The target was bacterial ribosomal RNA large subunit methyltransferase H.

Target (residues unprefixed): MAKMIFLTVGSLKNKACLALQEEYLGRIRHYTSCELIEARDATQKIPESENLLKKIGSGDFVVLLDEKGKTVSSTGLAQQIQKWNGQGLKRVVWIVGGAFGVAEEIKKKANLVLSLSSLTLPHELARVVFFEQIYRAFTILKGEKYHHE

Starting antibody Fv (heavy chain H:, light chain L:, each numbered sequentially): VH: EVQLQESGPSLVKPSQTLSLTCSVTGDSMKDVMWSWIRKFPGNKLEYMGYIHDPDNKYYHPSLKSRISITRDTSKNQYYLQLNSVTTEDTATYYCASFEGDVWGAGTTVTVSS VL: DIVLTQSPATLSVTPGDSVSLSCRASQSIRVSLHWYQQKSHESPRLLIKYAFLLNSGIPSRFSGSGSGTDFTLSINSVETEDFGMYFCQQTYTVHQTFGGGTKLEIK

Structure prediction before any mutation:
């Protein structure tokens, strides 16, 4: 089963969002091996993306979250995670960019580019939605009541 | 509203196995992780472990060789088994929801010959 | 293992006083710190989760603050029902741990 690396930019400043992030990460940790890495933010896109790149290994399967990515449903996300488990991947790195987005070099390294919503969301709320959806995906894979169809 | 109640013996002899039951009433156990915590004389709390399902459990490393946590969802019950007890296992034992918002009343177990 | 050190061990106050209880972690636990109250012959009661989030049904005179290693539970205008033991708990690691407790007692 692959280790999930959640590679994000900086810390959440909104306290409610921070608490929700930690709650969902705590829940996710009981389903899979995972780690949150908060890369240093920067004042410009390229230096910020360089900080992200330092955290990506050569054998990593890289998933970029981008509003222009492929939209997936909650069940589609669960199916994707199940597929990776069947493929014997060692590390799956999820990149959640900062307010600047990410540089083209990050996009070129992505094996998959996903969008979790067609709605525009504040950056910190979008990050919380990401963690909630990862947790939801695991509950779907286990057949738990949290997700209703 | 979820309610929890511990049951089991109040006295166990050294070297025996301590067996406790947590009965859950209210909502289904399927979506909740359940914990066992104990409080020693002197007010020291120790997190013993949790269970979500048979393939998703955790035991504190210091207890790992002696502890078993299991469940029976058809009975809405969780079980604690602690093998080879000593007088140092004398404590009040609680079951609680994993997030700590619901606790049982606790049951005091004395380990003594 | 993450050690939580609570201070003071005992705090004697008069109803109406405002108090602060400290919990210090041996390493950063971000905001994964929770506060419980336990009165004599009762089960622990969750007051604050994730350092600052007031649990449902808890009076607003309770509040929490801190992140990283230093955390504070504050009680604004202590009421007679507030006397008892207070524990902090960390859930940052799978090896969850509790602090040693602070006894809040009437002067």
């Amino acid at each position: 089963m692959a280790k999930m690396i959640f590679l994000t930019v900086g810390s959440l400043k909104n306290k409610a969002c921070l608490a929700l992030q930690e709650e969902y990460l705590g829940r996710i940790r009981h389903y899979t091996s995972c780690e949150l890495i908060e890369a240093r933010d920067a004042t410009q896109k390229i230096p910020e993306s360089e900080n992200l790149l330092k955290k990506i290994g050569s054998g990593d399967f890289v998933v970029l979250l981008d509003e222009k990515g492929k939209t997936v449903s909650s069940t589609g996300l669960a199916q994707q995670i199940q597929k990776w488990n069947g493929q014997g991947l060692k590390r799956v790195v999820w990149i959640v960019g900062g307010a600047f987005g990410v540089a083209e070099e990050i996009k070129k390294k992505a094996n998959l580019v996903l969008s979790l919503s067609s709605l525009t969301l504040p950056h910190e709320l979008a990050r919380v939605v990401f963690f909630e959806q990862i947790y939801r995906a695991f509950t779907i894979l286990k057949g738990e009541k949290y997700h209703h169809e | 509203e979820v309610q929890l109640q511990e049951s089991g013996p109040s006295l166990v002899k050294p070297s025996q196995t301590l067996s406790l039951t947590c009965s859950v009433t209210g909502d289904s156990m399927k979506d909740v992780m359940w914990s066992w915590i104990r409080k020693f004389p002197g007010n020291k709390l120790e997190y013993m472990g949790y269970i979500h399902d048979p393939d998703n459990k955790y035991y504190h490393p210091s207890l790992k060789s002696r502890i078993s946590i299991t469940r029976d969802t058809s009975k809405n019950q969780y079980y604690l088994q602690l093998n080879s007890v000593t007088t140092e296992d004398t404590a009040t034992y609680y079951c609680a929801s994993f997030e700590g918002d619901v606790w049982g009343a606790g049951t005091t177990v004395t380990v003594s010959s | 293992d993450i050690v939580l050190t609570q201070s003071p061990a005992t705090l004697s106050v008069t109803p109406g006083d405002s108090v602060s209880l400290s919990c210090r972690a041996s390493q950063s636990i971000r905001v994964s710190l929770h506060w419980y109250q336990q009165k004599s012959h009762e089960s622990p009661r969750l007051l604050i989760k994730y350092a600052f989030l007031l649990n449902s049904g808890i009076p607003s005179r309770f509040s929490g603050s801190g992140s990283g290693t230093d955390f504070t539970l504050s009680i604004n205008s202590v009421e007679t029902e507030d006397f008892g033991m207070y524990f902090c708990q960390q859930t940052y690691t799978v090896h969850q741990t509790f602090g040693g407790g602070t006894k809040l007692e009437i002067k």

All structures and outcomes here came from computation, not experiment.

Following L:Y50K, the complex was predicted to be far less stable. In the parent, L:Tyr50 of CDR-L2 lay against the helical residues Ala19, Glu22 and Glu23. Lysine might seem suited to those glutamates, but the mutant could not be placed reliably, suggesting that the broad ring mattered more than complementary charge.

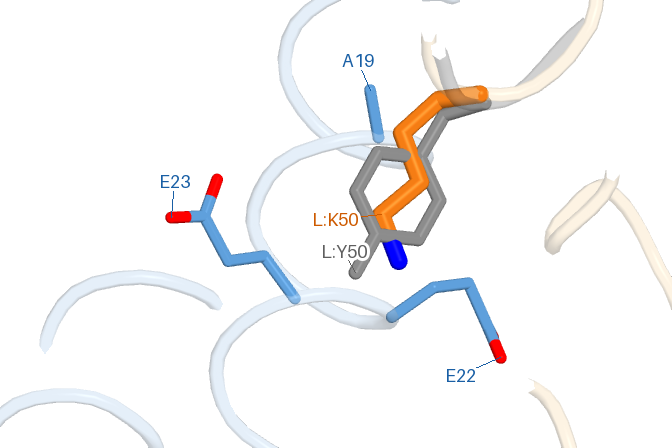
L:Y50K beside Ala19, Glu22 and Glu23, with the old side chain gray, the new one orange and target residues blue. These views use one predicted model apiece and draw its polar contacts as dashes; the description keeps to bonds found in a majority of the models.

Introduced into the parent, L:S32D produced a large loss in predicted binding. L:Ser32 in CDR-L1 had only grazed Glu22, and the mutant had no dependable docking. Placing one carboxylate beside another probably caused repulsion.

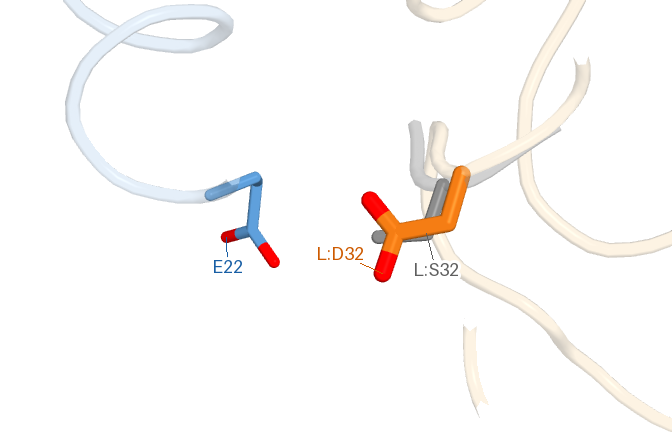
L:S32D next to Glu22.

When H:M33A+H:F98W was introduced, the modelled complex was tighter, and this mutant became the parent. In CDR-H1, H:Ala33 packed against His30, whereas methionine had made no consistent contact. In CDR-H3, H:Trp98 kept phenylalanine's packing on His30, hydrogen-bonded to it and reached Gly26, where the lack of a side chain leaves room for a large ring.

Nearby, H:His52 gained contacts with His30 and Tyr31, and H:Asp53 formed a salt bridge with Lys142. The losses included H:Tyr50's hydrogen bond to His30 and L:Arg30's bridge to Glu38. Alanine may have made space for the indole, but neither mutation was tested alone.

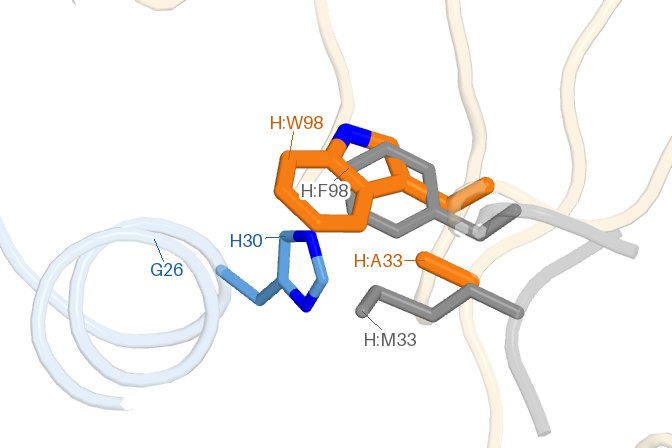
H:M33A+H:F98W with Gly26 and His30.

L:Y50W amounted to a downgrade in predicted binding. Tryptophan covered Ala19, Glu22 and Glu23 as tyrosine had, but L:Leu53 lost its packing on Ala19, and L:Val94 on Arg29. The bulkier ring may have nudged the light chain out of position.

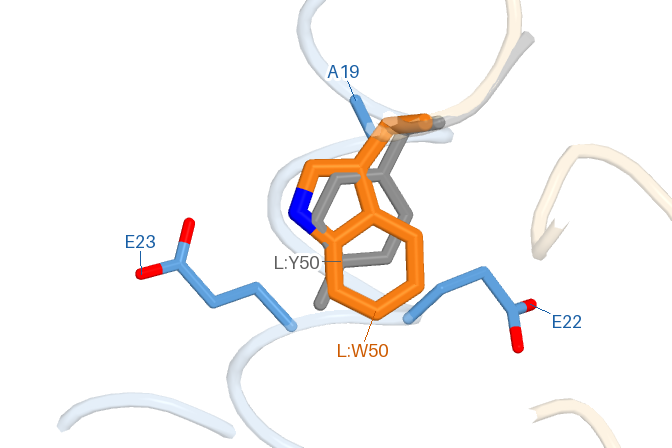
L:Y50W against Ala19, Glu22 and Glu23.

Following H:N56Y+H:E99Q, the computed complex was less stable. H:Tyr56 in CDR-H2 touched His30, as asparagine already had. In CDR-H3, H:Gln99 replaced a repulsion from Glu23 with a hydrogen bond, but gave up the salt bridge to Arg27. That bridge may have been worth more, though the tyrosine could also have been responsible.

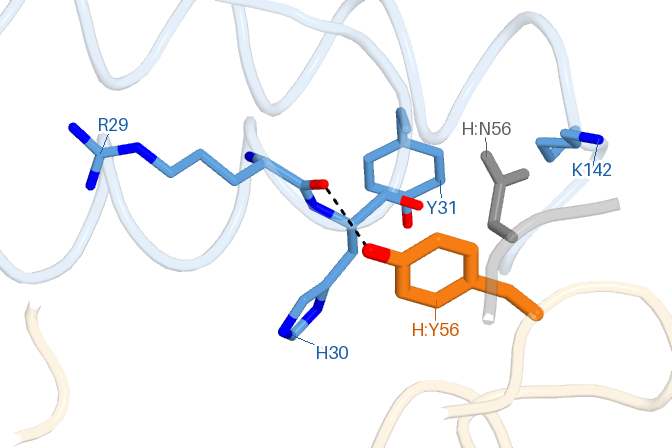
H:N56Y among Arg29, His30, Tyr31 and Lys142.

In the parent, H:D31S produced essentially no net change in predicted binding. H:Asp31 in CDR-H1 had hydrogen-bonded to the Lys145 backbone while pressing against the like-charged Glu144. Serine merely brushed Glu144, so the lost contacts and the relieved repulsion plausibly cancelled. The aspartate stayed.

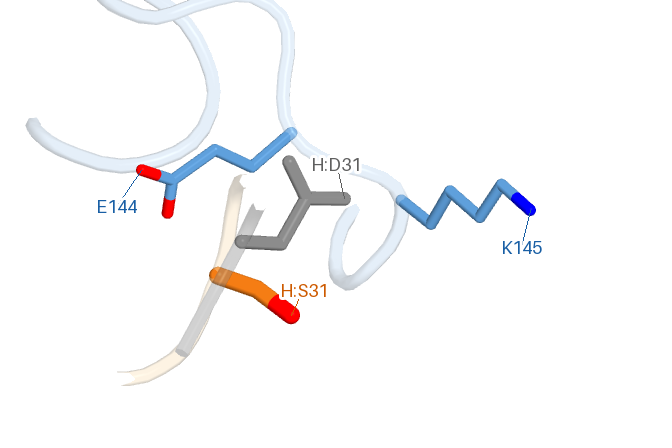
H:D31S near Glu144 and Lys145.

When H:V32R was introduced, the complex was predicted to be tighter, and the mutation was carried forward. Neither valine nor arginine at this CDR-H1 position touched the target consistently, so the contacts did not explain the gain.

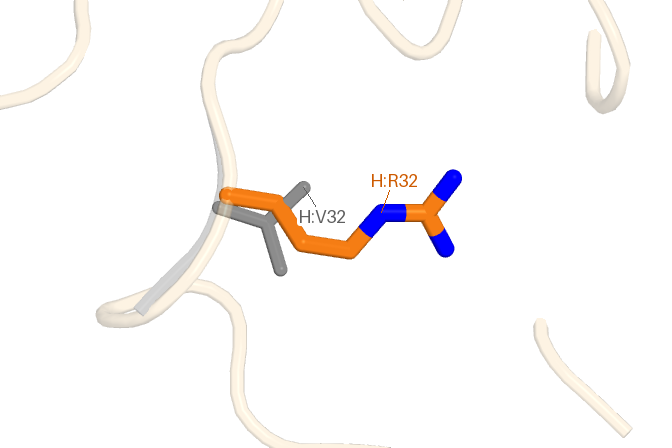
H:V32R, with no target residue close enough to draw.

H:D31N+L:V31L was a major downgrade to modelled binding. H:Asn31 kept the Lys145 contacts and shed both the packing and the repulsion at Glu144. In CDR-L1, L:Leu31 reached Ala19 in addition to valine's partner, Leu18. Since losing H:Asp31 had been tolerated before, crowding by leucine seemed the likelier cause, although the contacts showed no clear fault.

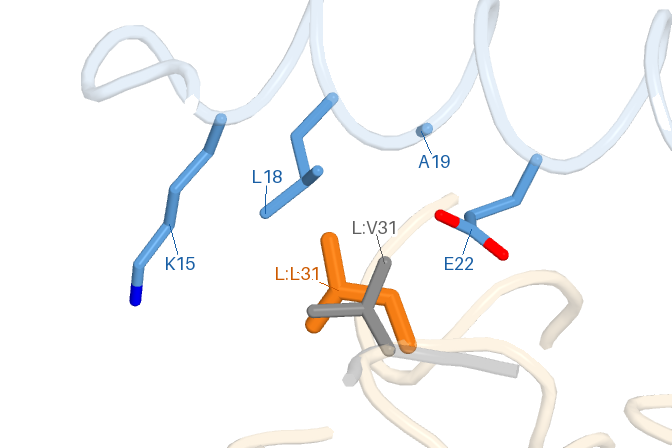
L:V31L with Lys15, Leu18, Ala19 and Glu22.

Following H:Y50W+L:S32K, the predicted complex was much less stable. H:Trp50 in CDR-H2 packed on His30 like the tyrosine before it. L:Lys32 traded the hydrogen bond that serine now made to Glu22 for a salt bridge, but approached the positive Arg29, while L:Arg30 stopped packing on Glu22. A long cation may have fitted poorly between these opposite charges, though its effect could not be separated from the tryptophan's.

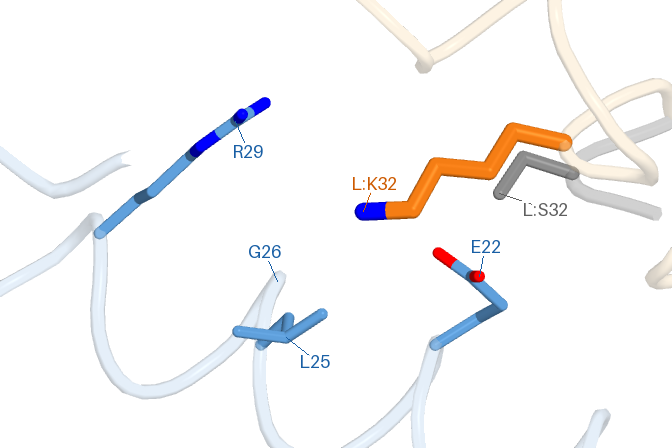
L:S32K amid Glu22, Leu25, Gly26 and Arg29.

Introduced into the parent, H:H52V+H:N56H+H:W98H produced a steep loss in computed binding. In CDR-H2, H:Val52 still packed on His30 and Tyr31 but lacked histidine's hydrogen bonds to Tyr31 and Glu144. H:His56 kept Tyr31 and exchanged His30 for Lys142, while H:His98 held His30 but no longer reached Gly26. H:Asp53 also came near the like-charged Glu144. Shrinking the tryptophan was one plausible cause among several.

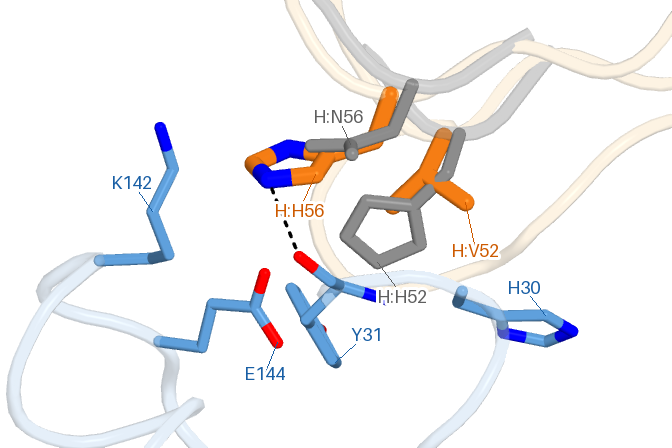
H:H52V+H:N56H with His30, Tyr31, Lys142 and Glu144.

When H:H52L+L:Y92L went in, the modelled complex was tighter, making this the new parent. H:Leu52 retained only the packing on Tyr31, so histidine's hydrogen bonds appeared dispensable. In CDR-L3, L:Leu92 made a backbone hydrogen bond to Arg29, which tyrosine had only skimmed in the parent.

Salt bridges formed from H:Asp55 to Lys142 and from H:Glu99 to Arg27, the latter having lapsed in the parent. These gains perhaps outweighed H:Asp27 losing its bridge to Lys145 and H:Asp53 approaching Glu144.

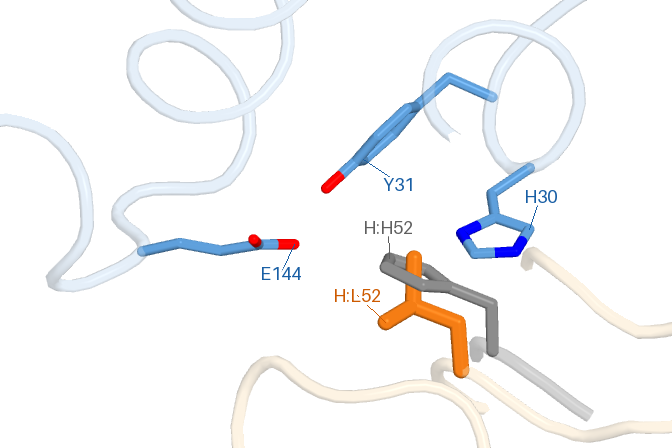
H:H52L beside His30, Tyr31 and Glu144.

H:W98L+L:F52D came out as a severe downgrade to predicted binding. H:Trp98 had covered Gly26 and His30, and L:Phe52 in CDR-L2 had rested on Lys15 and Ala19. Without these rings no trustworthy pose emerged, presumably because packing was lost toward both ends of the helical stretch.

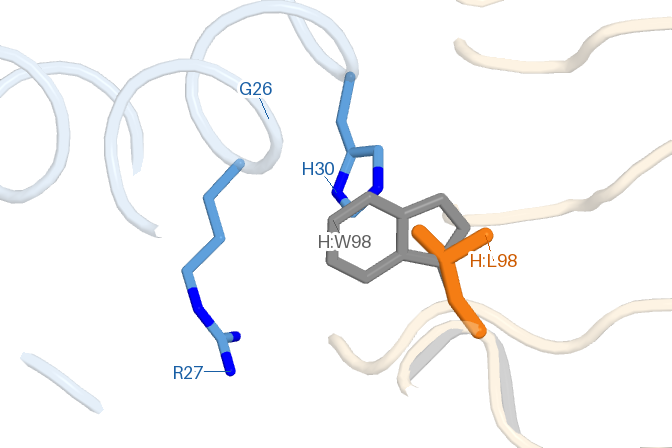
H:W98L laid onto the parent's pose, with Gly26, Arg27 and His30.

Following H:Y50H+L:L53V+L:L92F, the complex was computed to be more stable, and all three mutations were kept. H:His50 preserved the packing on His30, and L:Phe92 the backbone bond to Arg29. In CDR-L2, the shorter L:Val53 largely withdrew from Ala19. Meanwhile H:Trp98 gained packing on Arg27, hinting at a better seating that could not be assigned to any one mutation.

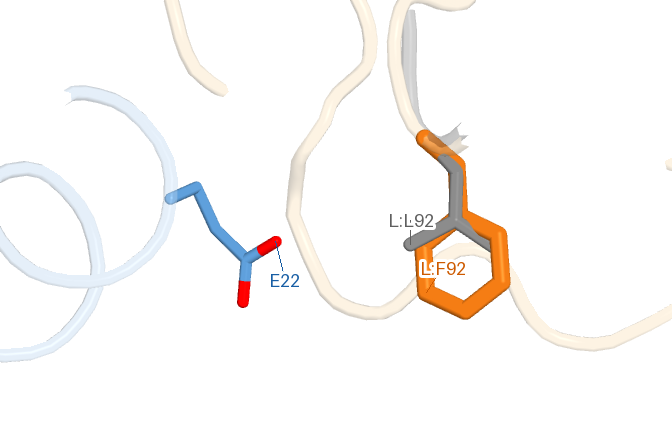
L:L92F shown with Glu22.

Introduced alone into this parent, L:F52D produced a large loss in expected binding. Phenylalanine had packed on Lys15 and Ala19, whereas aspartate hardly reached Lys15, and H:Trp98 lost its Arg27 contact. This patch apparently rewarded nonpolar coverage over a charge opposite to the lysine's.

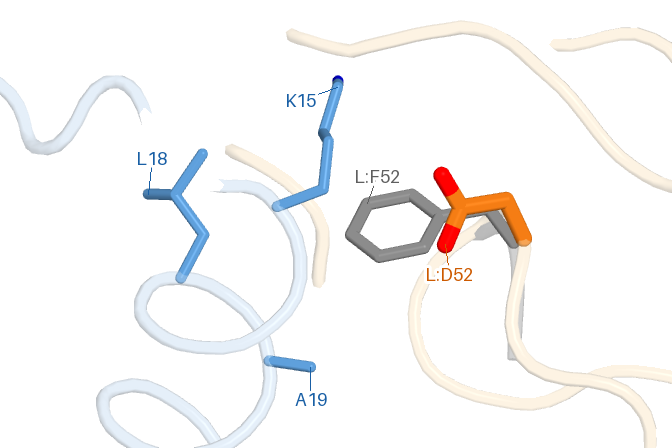
L:F52D near Lys15, Leu18 and Ala19.

When L:S32G+L:F52S+L:T91N was introduced, the predicted complex was weaker. L:Gly32 lost serine's hydrogen bond to Glu22, L:Ser52 gave up the ring's packing on Lys15 and Ala19, and L:Asn91 in CDR-L3 lost threonine's faint contact with Arg29. The first two losses probably mattered most.

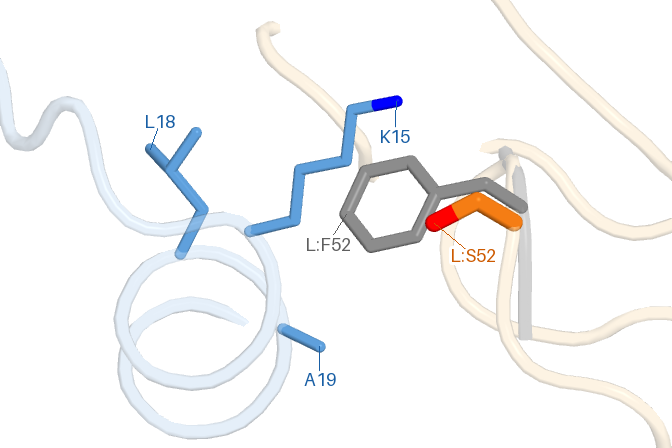
L:F52S near Lys15, Leu18 and Ala19.

The best design overall carried H:V32R+H:M33A+H:Y50H+H:H52L+H:F98W+L:L53V+L:Y92F. It had a confidently modelled interface and was predicted to bind far better than the starting Fv.

Final sequence: VH: EVQLQESGPSLVKPSQTLSLTCSVTGDSMKDRAWSWIRKFPGNKLEYMGHILDPDNKYYHPSLKSRISITRDTSKNQYYLQLNSVTTEDTATYYCASWEGDVWGAGTTVTVSS VL: DIVLTQSPATLSVTPGDSVSLSCRASQSIRVSLHWYQQKSHESPRLLIKYAFVLNSGIPSRFSGSGSGTDFTLSINSVETEDFGMYFCQQTFTVHQTFGGGTKLEIK

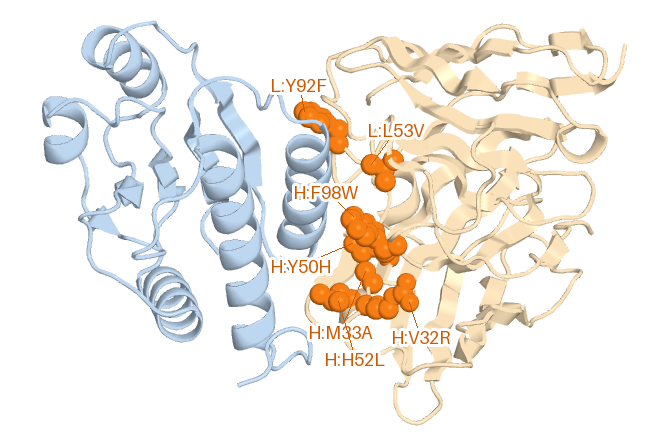
The whole final complex, with the target pale blue, the binder pale orange and side chains that differ from the start as orange spheres.

Taken together, the predictions favored aromatic coverage of the target's helical face: L:Phe52 on Lys15 and Ala19, L:Tyr50 across Ala19, Glu22 and Glu23, and H:Trp98 over Gly26, Arg27 and His30. Around His30 and Tyr31, they favored combinations containing a small H:Ala33, a compact ring at H:His50 and a nonpolar H:Leu52. H:Arg32 helped without a steady contact.

The favored polar pairings were L:Arg30 and a small, neutral L:Ser32 with Glu22, H:Glu99 with Arg27, and H:Asp53 and H:Asp55 with Lys142, plus the backbone bond between L:Phe92 and Arg29. The changes to avoid were trading the CDR-L2 rings for charges, enlarging L:Tyr50 and placing an acid beside Glu22. Less certainly, since they came only in combinations, the predictions also argued against shrinking H:Trp98 or lengthening L:Val31 and L:Ser32.